User: The target is a plasmid stabilization protein from Sulfuricurvum, or possibly one domain of it, and the binder is a nanobody.

Target sequence: MPHNIVYLEHAYTDLEIILDHIAEDSPSRAVEYLEFLKNGISKLSDFPHLGVMCKRKHIRRECRVLIIENYLVFYKIDEIVPTVIIGRVLHRSINYKTKKLF

Starting nanobody: EVQLVESGGGVVQPGGSLRLSCAASGFTIGGYIMYWYRQAAGIERELIASILTAGITRYVDSVKGRFTISRDNSENTMYLQMNSLRAEDTGLYYCAALRVDLAGVRRIGFYWGQGTLVTVSS

Here is the predicted structure of the unmutated complex.
Amino acid sequence: MPHNIVYLEHAYTDLEIILDHIAEDSPSRAVEYLEFLKNGISKLSDFPHLGVMCKRKHIRRECRVLIIENYLVFYKIDEIVPTVIIGRVLHRSINYKTKKLF
Amino acid sequence: EVQLVESGGGVVQPGGSLRLSCAASGFTIGGYIMYWYRQAAGIERELIASILTAGITRYVDSVKGRFTISRDNSENTMYLQMNSLRAEDTGLYYCAALRVDLAGVRRIGFYWGQGTLVTVSS
């Protein structure tokens, strides 16, 4: 059963920051990379458990992490209203253990 | 139809100021990342400033402290205030817009204005 994918405001802002950095060098690459990230995240609609559980990344929170290249996509699954809730999209070098994820 | 129209370019002496405007039609700028780029003769177009939908601004080092990007969502217009202008700031200034459409199936696109010329000469 497909899940709807919902991006929280922080995740939207995270993506804009990523795009802004890429657009500095290449506007066309920024568009291509956003499409690439969006396509990777869209797989969660059919495969919501694709990401590893956050505890496996030593994060003591109820969530999952989808890894796309150097970016970590933090998300939760709501099975009642079948929805994947994207909380953050962060570069793996960022200290995400100190950040609000949802 | 999506359209971006720059204005406010002109000739100015070094140390002077100009304010550029980017009027948008066919879309509401509040939902877009907005950019200023410039292109000097013989050089590739370079990003100089951006403003995210939440209002976060970013500048390249060469303009930081001298240029200020802003927008007025009620007038659907973005601005670039340019102070302490230098000869190296001469060029064609473009505004641009990018929509982050995460919910839709529409192709994500980067939209450009036609440019406004800024000449800084003594």
């Amino acid at each position: 059963m497909p899940h709807n994918i919902v991006y929280l405001e922080h995740a939207y802002t995270d993506l804009e920051i990523i795009l802004d950095h890429i657009a500095e060098d290449s506007p066309s690459r920024a568009v291509e990379y956003l499409e690439f990230l969006k396509n990777g995240i869209s797989k969660l609609s059919d495969f919501p458990h694709l990401g590893v559980m956050c505890k496996r990344k030593h994060i003591r929170r109820e969530c999952r992490v989808l890894i796309i290249e150097n970016y970590l996509v933090f998300y939760k699954i709501d099975e009642i209203v079948p929805t994947v809730i994207i909380g953050r999209v962060l570069h793996r070098s960022i200290n995400y253990k100190t950040k609000k994820l949802f | 139809e999506v359209q971006l129209v720059e204005s406010g370019g002109g000739v100015v002496q070094p140390g002077g100021s100009l304010r550029l405007s980017c009027a948008a039609s066919g879309f509401t700028i509040g939902g877009y990342i907005m950019y200023w780029y410039r292109q000097a003769a013989g050089i590739e177009r370079e990003l100089i400033a951006s403003i995210l939908t939440a209002g976060i601004t970013r500048y390249v080092d060469s303009v930081k402290g001298r240029f200020t990007i802003s927008r007025d969502n009620s007038e659907n217009t973005m601005y670039l205030q340019m102070n302490s202008l230098r000869a190296e700031d001469t060029g064609l200034y473009y505004c641009a817009a990018l929509r982050v459409d995460l919910a839709g199936v529409r192709r994500i696109g980067f939209y450009w204005g036609q440019g406004t010329l800024v000449t800084v000469s003594s």

Where does the nanobody sit?

Expert: It covers a mostly helical site, where the target's acidic E16, D20, E24 and E35 accompany nonpolar residues such as L15, L19, A23, P27, V31 and L34. All structures and outcomes here are computed predictions, with no binding measurements behind them. Numbering runs sequentially along each chain and follows no antibody scheme. Each design is compared with its parent, the best design so far.

User: What does I33M+F110M do, in CDR1 and CDR3?

Expert: The predicted effect is positive, and this design becomes the parent. Binder M33 keeps isoleucine's contact with target E16 and also reaches target L19, which binder L98 gives up. M110 holds only target P27, whereas phenylalanine also covers A23 and V31. Methionine's longer, flexible chain may suit position 33, but neither replacement is tested alone.

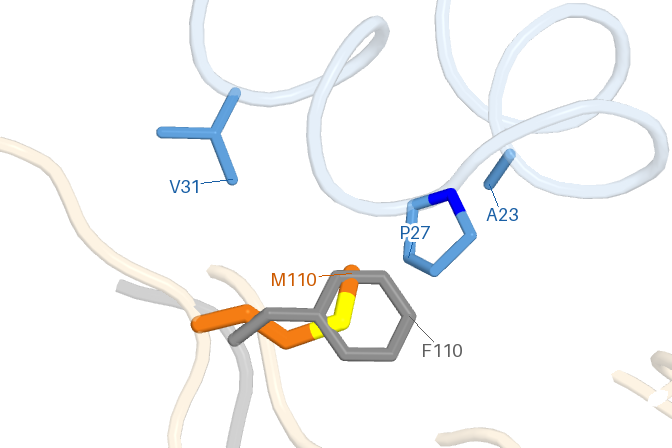
F110M is shown with target A23, P27 and V31, with the old side chain gray, the new one orange and target residues blue. Dashes in these pictures mark polar contacts in a single prediction; the text counts only contacts that most of the models share.

User: How does M33H fare?

Expert: Predicted affinity is far lower. The parent's methionine lies against target E16 and L19, while the histidine design has no reliable placement. A rigid, polar ring may be a poor substitute for a pliable, nonpolar chain.

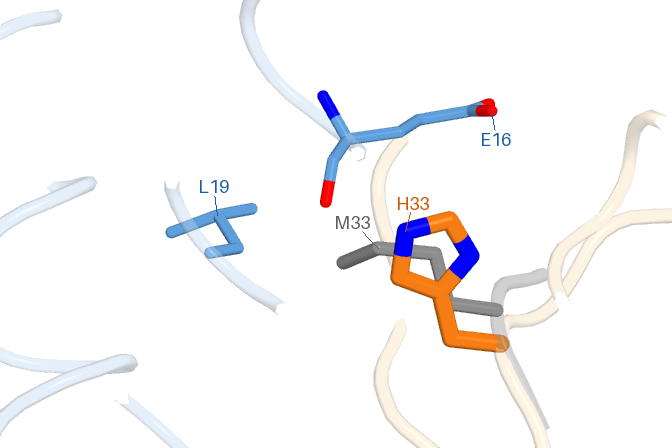
M33H is shown beside target E16 and L19.

User: What about R99Y+R106S in CDR3?

Expert: The modelled interaction gets weaker. Binder position 99 only grazes target L34 with either side chain, and S106 loses arginine's faint contact with target K38. Binder V100 also comes away from target Y12 and L15. The arginines may support the loop's shape or complement the acidic site from a distance.

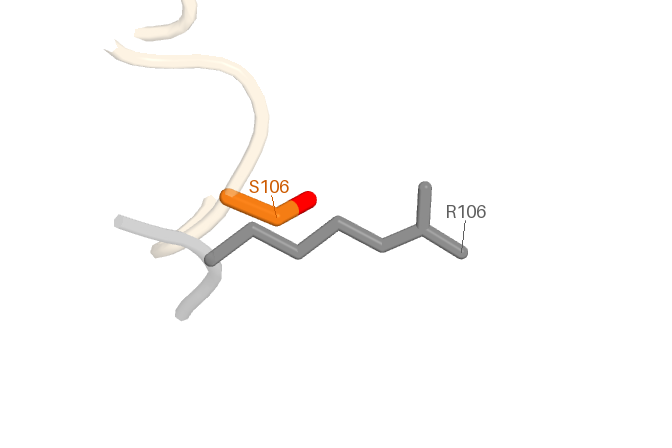
R106S is shown, with no target residue near enough to draw.

User: And G104P, in the same loop?

Expert: It is predicted to be tolerated, with no clear gain, so the parent stays. Glycine's backbone hydrogen bond to target K38 disappears, but binder A103 forms one instead, and V100 gains contact with target E16. The loop seems to compensate for the stiffer residue.

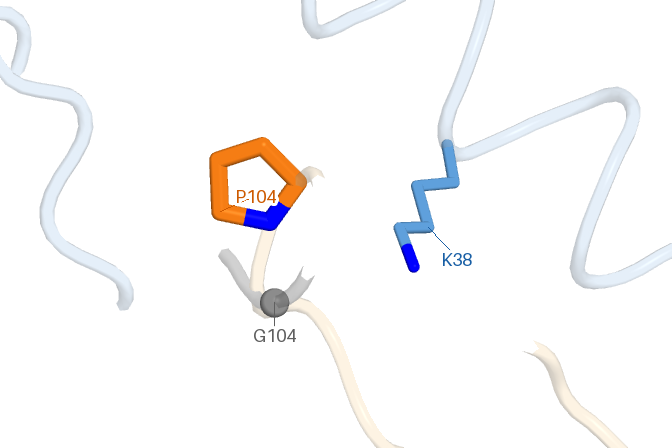
G104P is shown next to target K38.

User: What happens with M33K?

Expert: It is predicted to diminish binding sharply. Lysine still meets target E16 and forms a salt bridge with D20, but loses L19. Binder L52 also loses target I17 and D20, and binder R58 loses its salt bridge to target E24. The new charge pair apparently comes at the expense of the CDR2 contacts around it.

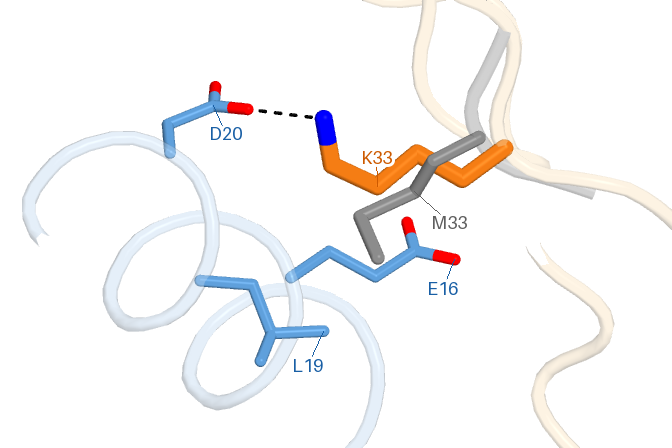
M33K is shown among target E16, L19 and D20.

User: How does V100L+V105W in CDR3 compare?

Expert: The predicted effect is negative. Binder V100 rests on target Y12 and L15; leucine keeps Y12 and trades L15 for E16, L19 and L34. W105 lies against target S42, where valine only brushes K38. The larger side chains touch more of the target, so the contacts offer no simple explanation, though losing L15 may matter.

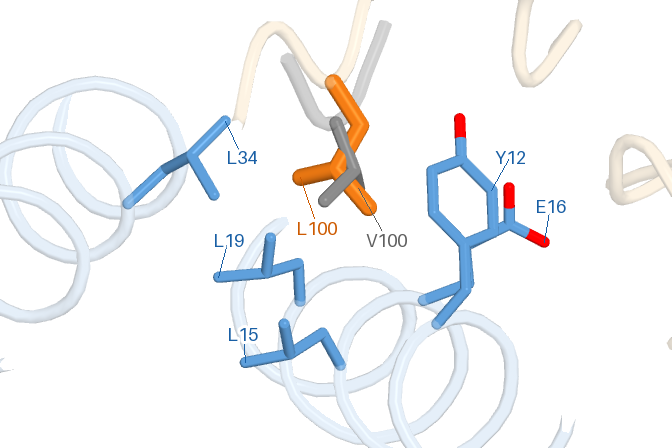
V100L is shown with target Y12, L15, E16, L19 and L34.

User: What does R107H+I108D do, further along CDR3?

Expert: Predicted affinity is about the same, and the parent is kept. Binder I108 lies against target L34, E35 and K38, with a backbone hydrogen bond to E35, while aspartate makes no lasting contact. H107, however, settles against target E35, which arginine only skims. That gain may offset the loss.

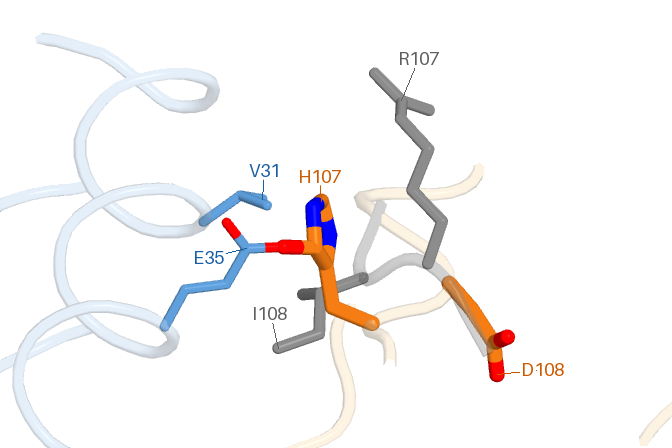
R107H+I108D is shown with target V31 and E35, with the old binder laid onto the new pose.

User: What about Y35R+R58L, in CDR1 and CDR2?

Expert: The pair is predicted to be damaging, and the nanobody adopts a different pose. In the parent, binder Y35 rests on target A23, and R58 forms salt bridges with target D20 and E24. Now R35 pairs with target E9 and E16 and hydrogen-bonds to T13, while L58 meets target E16 and L19. Moving the positive charge may draw the binder toward other acidic residues.

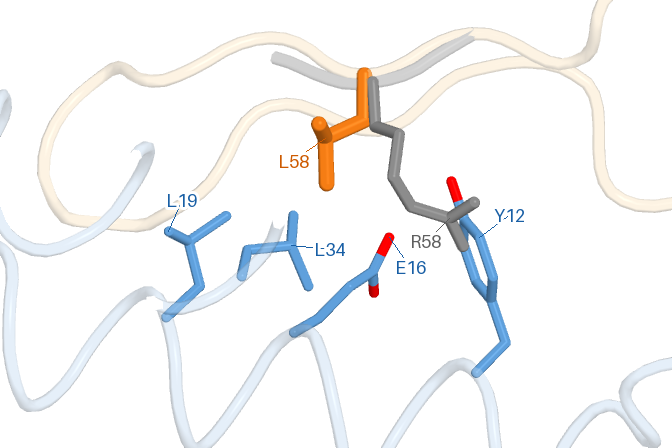
R58L is shown with target Y12, E16, L19 and L34, with the old binder superimposed on the new pose.

User: And L98P+M110E, at the two ends of CDR3?

Expert: The modelled interaction gets much weaker, and no dependable pose emerges. In the parent, binder L98 lightly touches target V31 and L34, and M110 sits on target P27. Proline could distort the base of the loop, and glutamate would bring a charge to a nonpolar patch; either might be responsible.

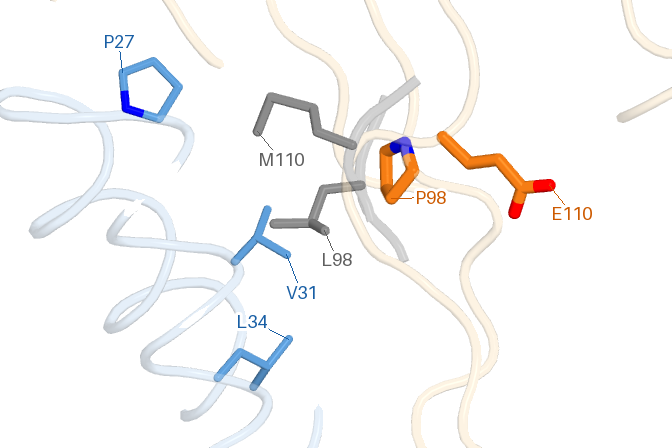
L98P+M110E is shown near target P27, V31 and L34.

User: How does V100W+G104R turn out?

Expert: The predicted effect is strongly negative. The parent's V100 fits against target Y12 and L15, and its G104 backbone bonds to target K38, but this design cannot be placed with confidence. Tryptophan may be too bulky, and arginine may be repelled by that lysine.

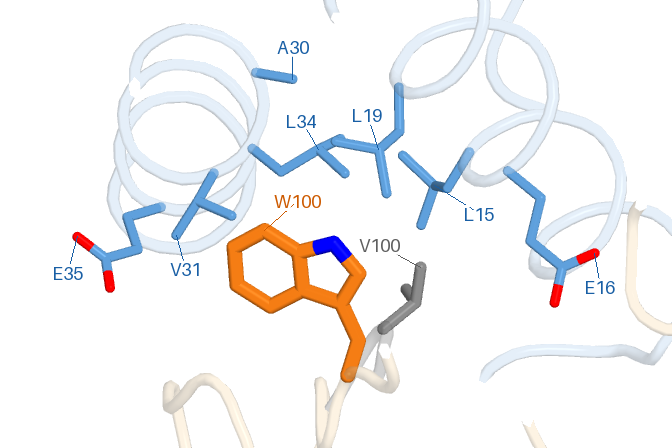
V100W is shown amid target residues including L15, E16, L19, V31 and L34.

User: What comes of S50T+L102G, in CDR2 and CDR3?

Expert: Predicted affinity falls a long way, and the pose is uncertain. In the parent, binder S50 hydrogen-bonds to target D20, and L102 nestles among target Y7, L15, L34 and K38. Glycine removes that hydrophobic side chain entirely, a plausible cause, although threonine's extra methyl group could also crowd position 50.

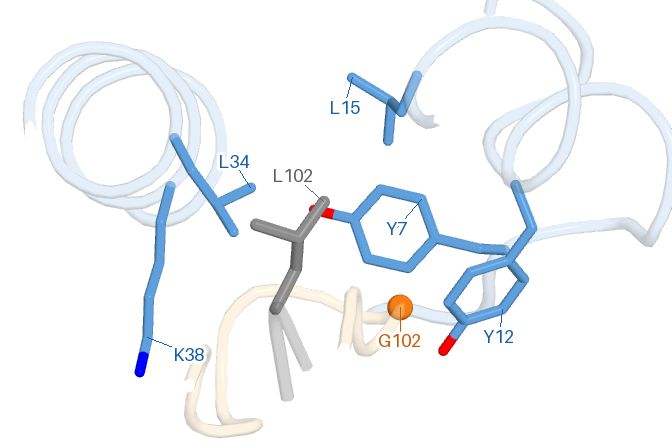
L102G is shown with target Y7, Y12, L15, L34 and K38, with the variant laid onto the parent's pose.

User: What about R107P+I108P?

Expert: Both prolines together are predicted to be tolerated, leaving the parent in place. Binder position 107 still only grazes target E35. P108 gives up isoleucine's contacts with target L34, E35 and K38 and just brushes V31, while binder V100 gains target E16. Isoleucine again appears dispensable here.

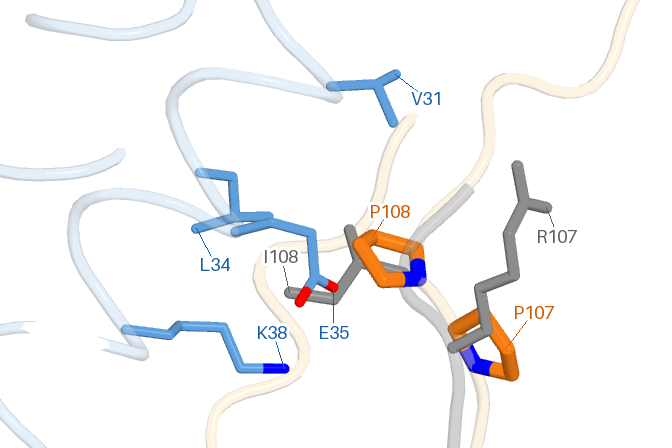
R107P+I108P is shown alongside target V31, L34, E35 and K38.

User: And L102Q+I108N?

Expert: This is predicted to be severely damaging. Binder Q102 leaves leucine's place among target Y7, L15, L34 and K38 for contact and a backbone hydrogen bond with Y12. N108 touches and hydrogen-bonds to target E35 but loses L34 and K38, and binder G104 loses its bond to target K38. Since other designs accept aspartate or proline at 108, the loss of leucine is the likelier cause.

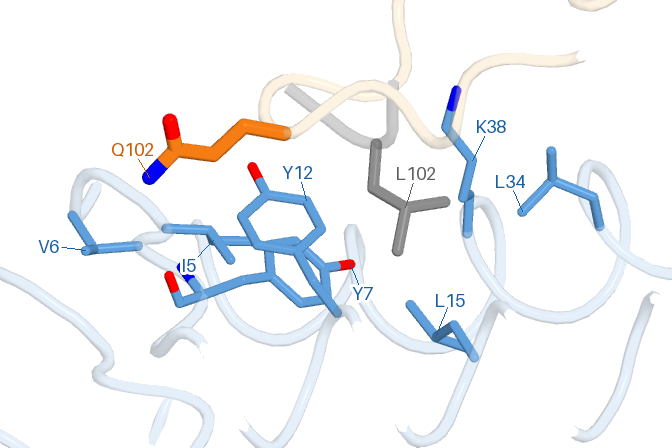
L102Q is shown with target residues including Y7, Y12, L15, L34 and K38.

User: What does I108P+G109S do?

Expert: It is predicted to boost binding, and both replacements join the parent. Binder P108 lies against target V31, L34 and E35, giving up isoleucine's K38 contact and backbone bond to E35. Position 109 only skims target V31, before and after. Binder R107 now leans on target E35 and forms a salt bridge with it. Proline may shape the loop to present that arginine, which R107P+I108P lacks, though serine may contribute too.

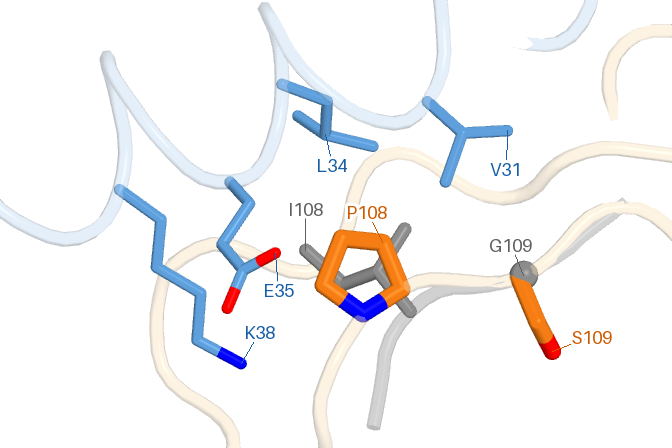
I108P+G109S is shown against target V31, L34, E35 and K38.

User: How does G104Y+R107G compare?

Expert: Predicted affinity is lower. Binder Y104 preserves the backbone hydrogen bond to target K38, but G107 loses the salt bridge and close contact with target E35, and P108 slips off target V31. This fits a useful role for R107 in this parent, although a cost from tyrosine cannot be excluded.

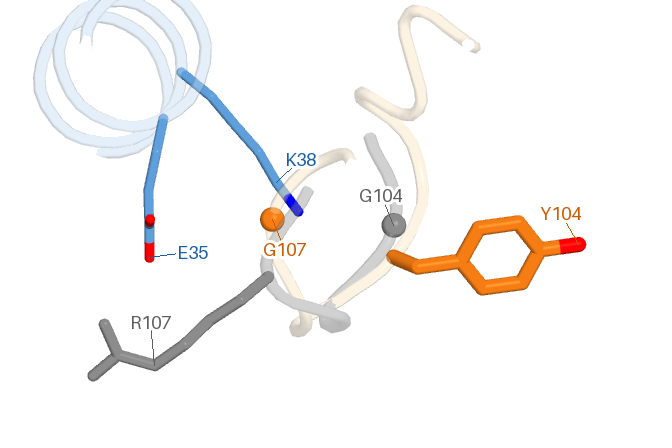
G104Y+R107G is shown with target E35 and K38.

User: What about G31D in CDR1?

Expert: The predicted effect is neutral, so the parent keeps glycine. Binder G31 only brushes target Y12, and aspartate finds no steady partner. The position seems peripheral to the interface.

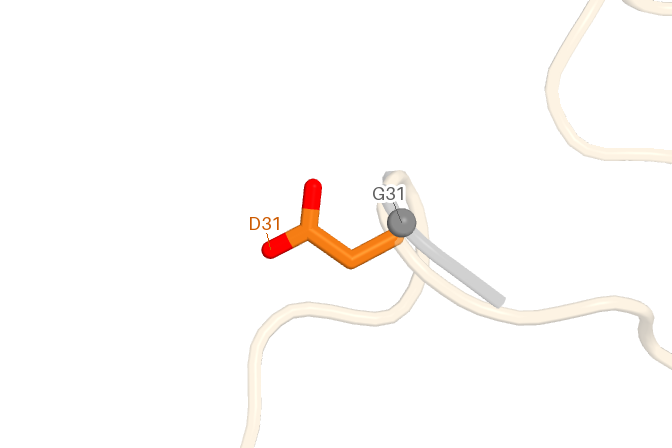
G31D is shown, with no target residue close enough to appear.

User: What happens with M33Y+T53V, in CDR1 and CDR2?

Expert: The modelled interaction gets far weaker. Binder T53 holds target E16 through side-chain and backbone hydrogen bonds, whereas valine, similar in shape but lacking the hydroxyl, hardly reaches it. Y33 hydrogen-bonds to target E16 but loses methionine's contact with L19. Binder L102 gains target Y12, yet V100 loses target Y12 and L15, and R107 no longer leans on target E35. The disturbance seems to spread into CDR3, and either replacement could start it.

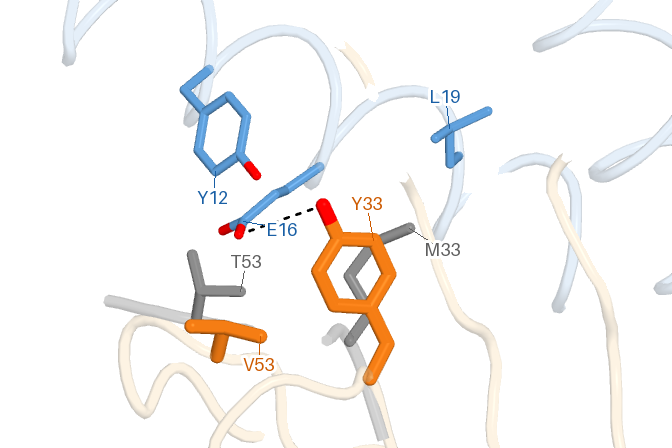
M33Y+T53V is shown beside target Y12, E16 and L19.

User: And T53I+R58Q, both in CDR2?

Expert: The pair is predicted to diminish binding. Binder I53 keeps its contact and backbone bond with target E16 but lacks threonine's side-chain bond. Q58 merely grazes target I17 and D20, losing arginine's salt bridges to D20 and E24. Elsewhere, binder M33 and L102 gain contacts while L52, V100 and P108 lose some. Removing partners for the target's acidic side chains is the probable cost.

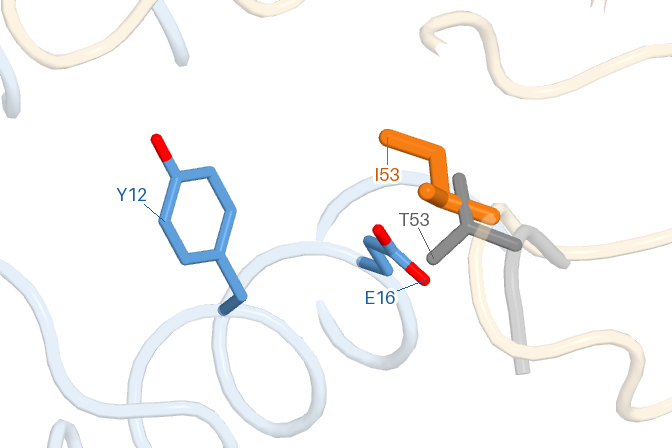
T53I is shown with target Y12 and E16.

User: What does Y35F do?

Expert: It is predicted to be advantageous and is carried forward. Binder F35 rests on target A23 just as tyrosine does, and M33 gains contact with target D20. Only the hydroxyl is removed, so a plain aromatic ring may suit this nonpolar spot better or let its neighbours settle closer.

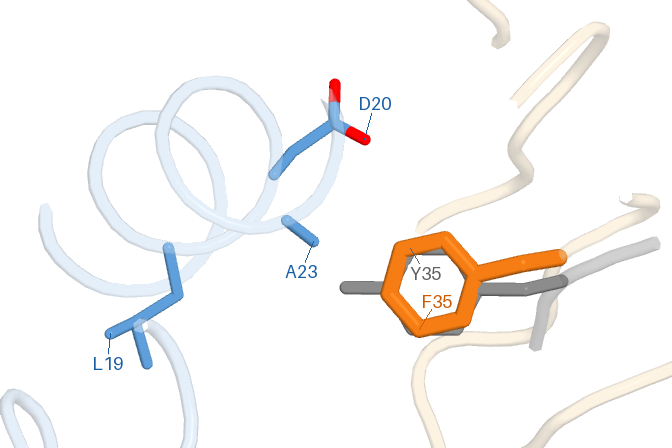
Y35F is shown near target L19, D20 and A23.

User: Which design is best overall?

Expert: It is I33M+Y35F+I108P+G109S+F110M. Its predicted affinity is far higher than that of the starting nanobody, and its interface is modelled with confidence.

Final nanobody: EVQLVESGGGVVQPGGSLRLSCAASGFTIGGYMMFWYRQAAGIERELIASILTAGITRYVDSVKGRFTISRDNSENTMYLQMNSLRAEDTGLYYCAALRVDLAGVRRPSMYWGQGTLVTVSS

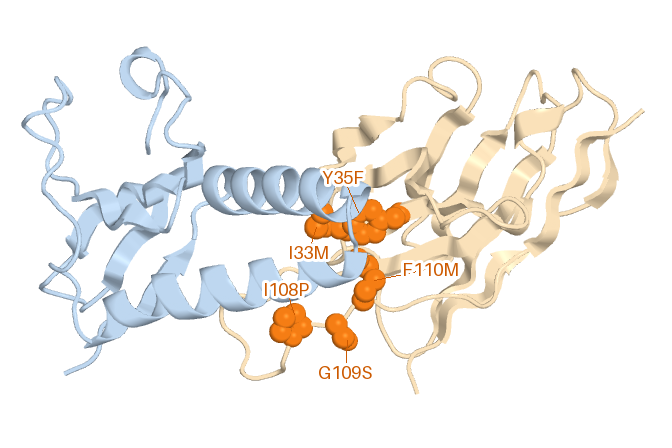
The final complex is shown with the target pale blue, the binder pale orange and the side chains that differ from the start as orange spheres.

User: What does this target want from a binder?

Expert: The predictions favor well-placed polar partners for its acidic residues: binder T53 for target E16, S50 for target D20, R58 for target D20 and E24, and R107 for target E35. These positions change only in paired replacements, so their individual importance is inferred.

Around them, the predictions favor nonpolar side chains of suitable size. The clearest cases are flexible methionine at binder 33, reaching target E16 and L19, and phenylalanine at binder 35, over target A23. In CDR3, they favor compact V100 against target Y12, L102 against target Y7 and L15, and M110 at target P27. They also favor P108 together with S109 beside target V31, and a loop backbone able to hydrogen-bond to target K38.

The predictions argue against histidine or lysine at binder 33. Designs that enlarge binder V100, replace L102, remove T53 or R58, or combine L98P with M110E also have lower predicted affinity. An extra contact or salt bridge is best judged by what happens to the contacts around it.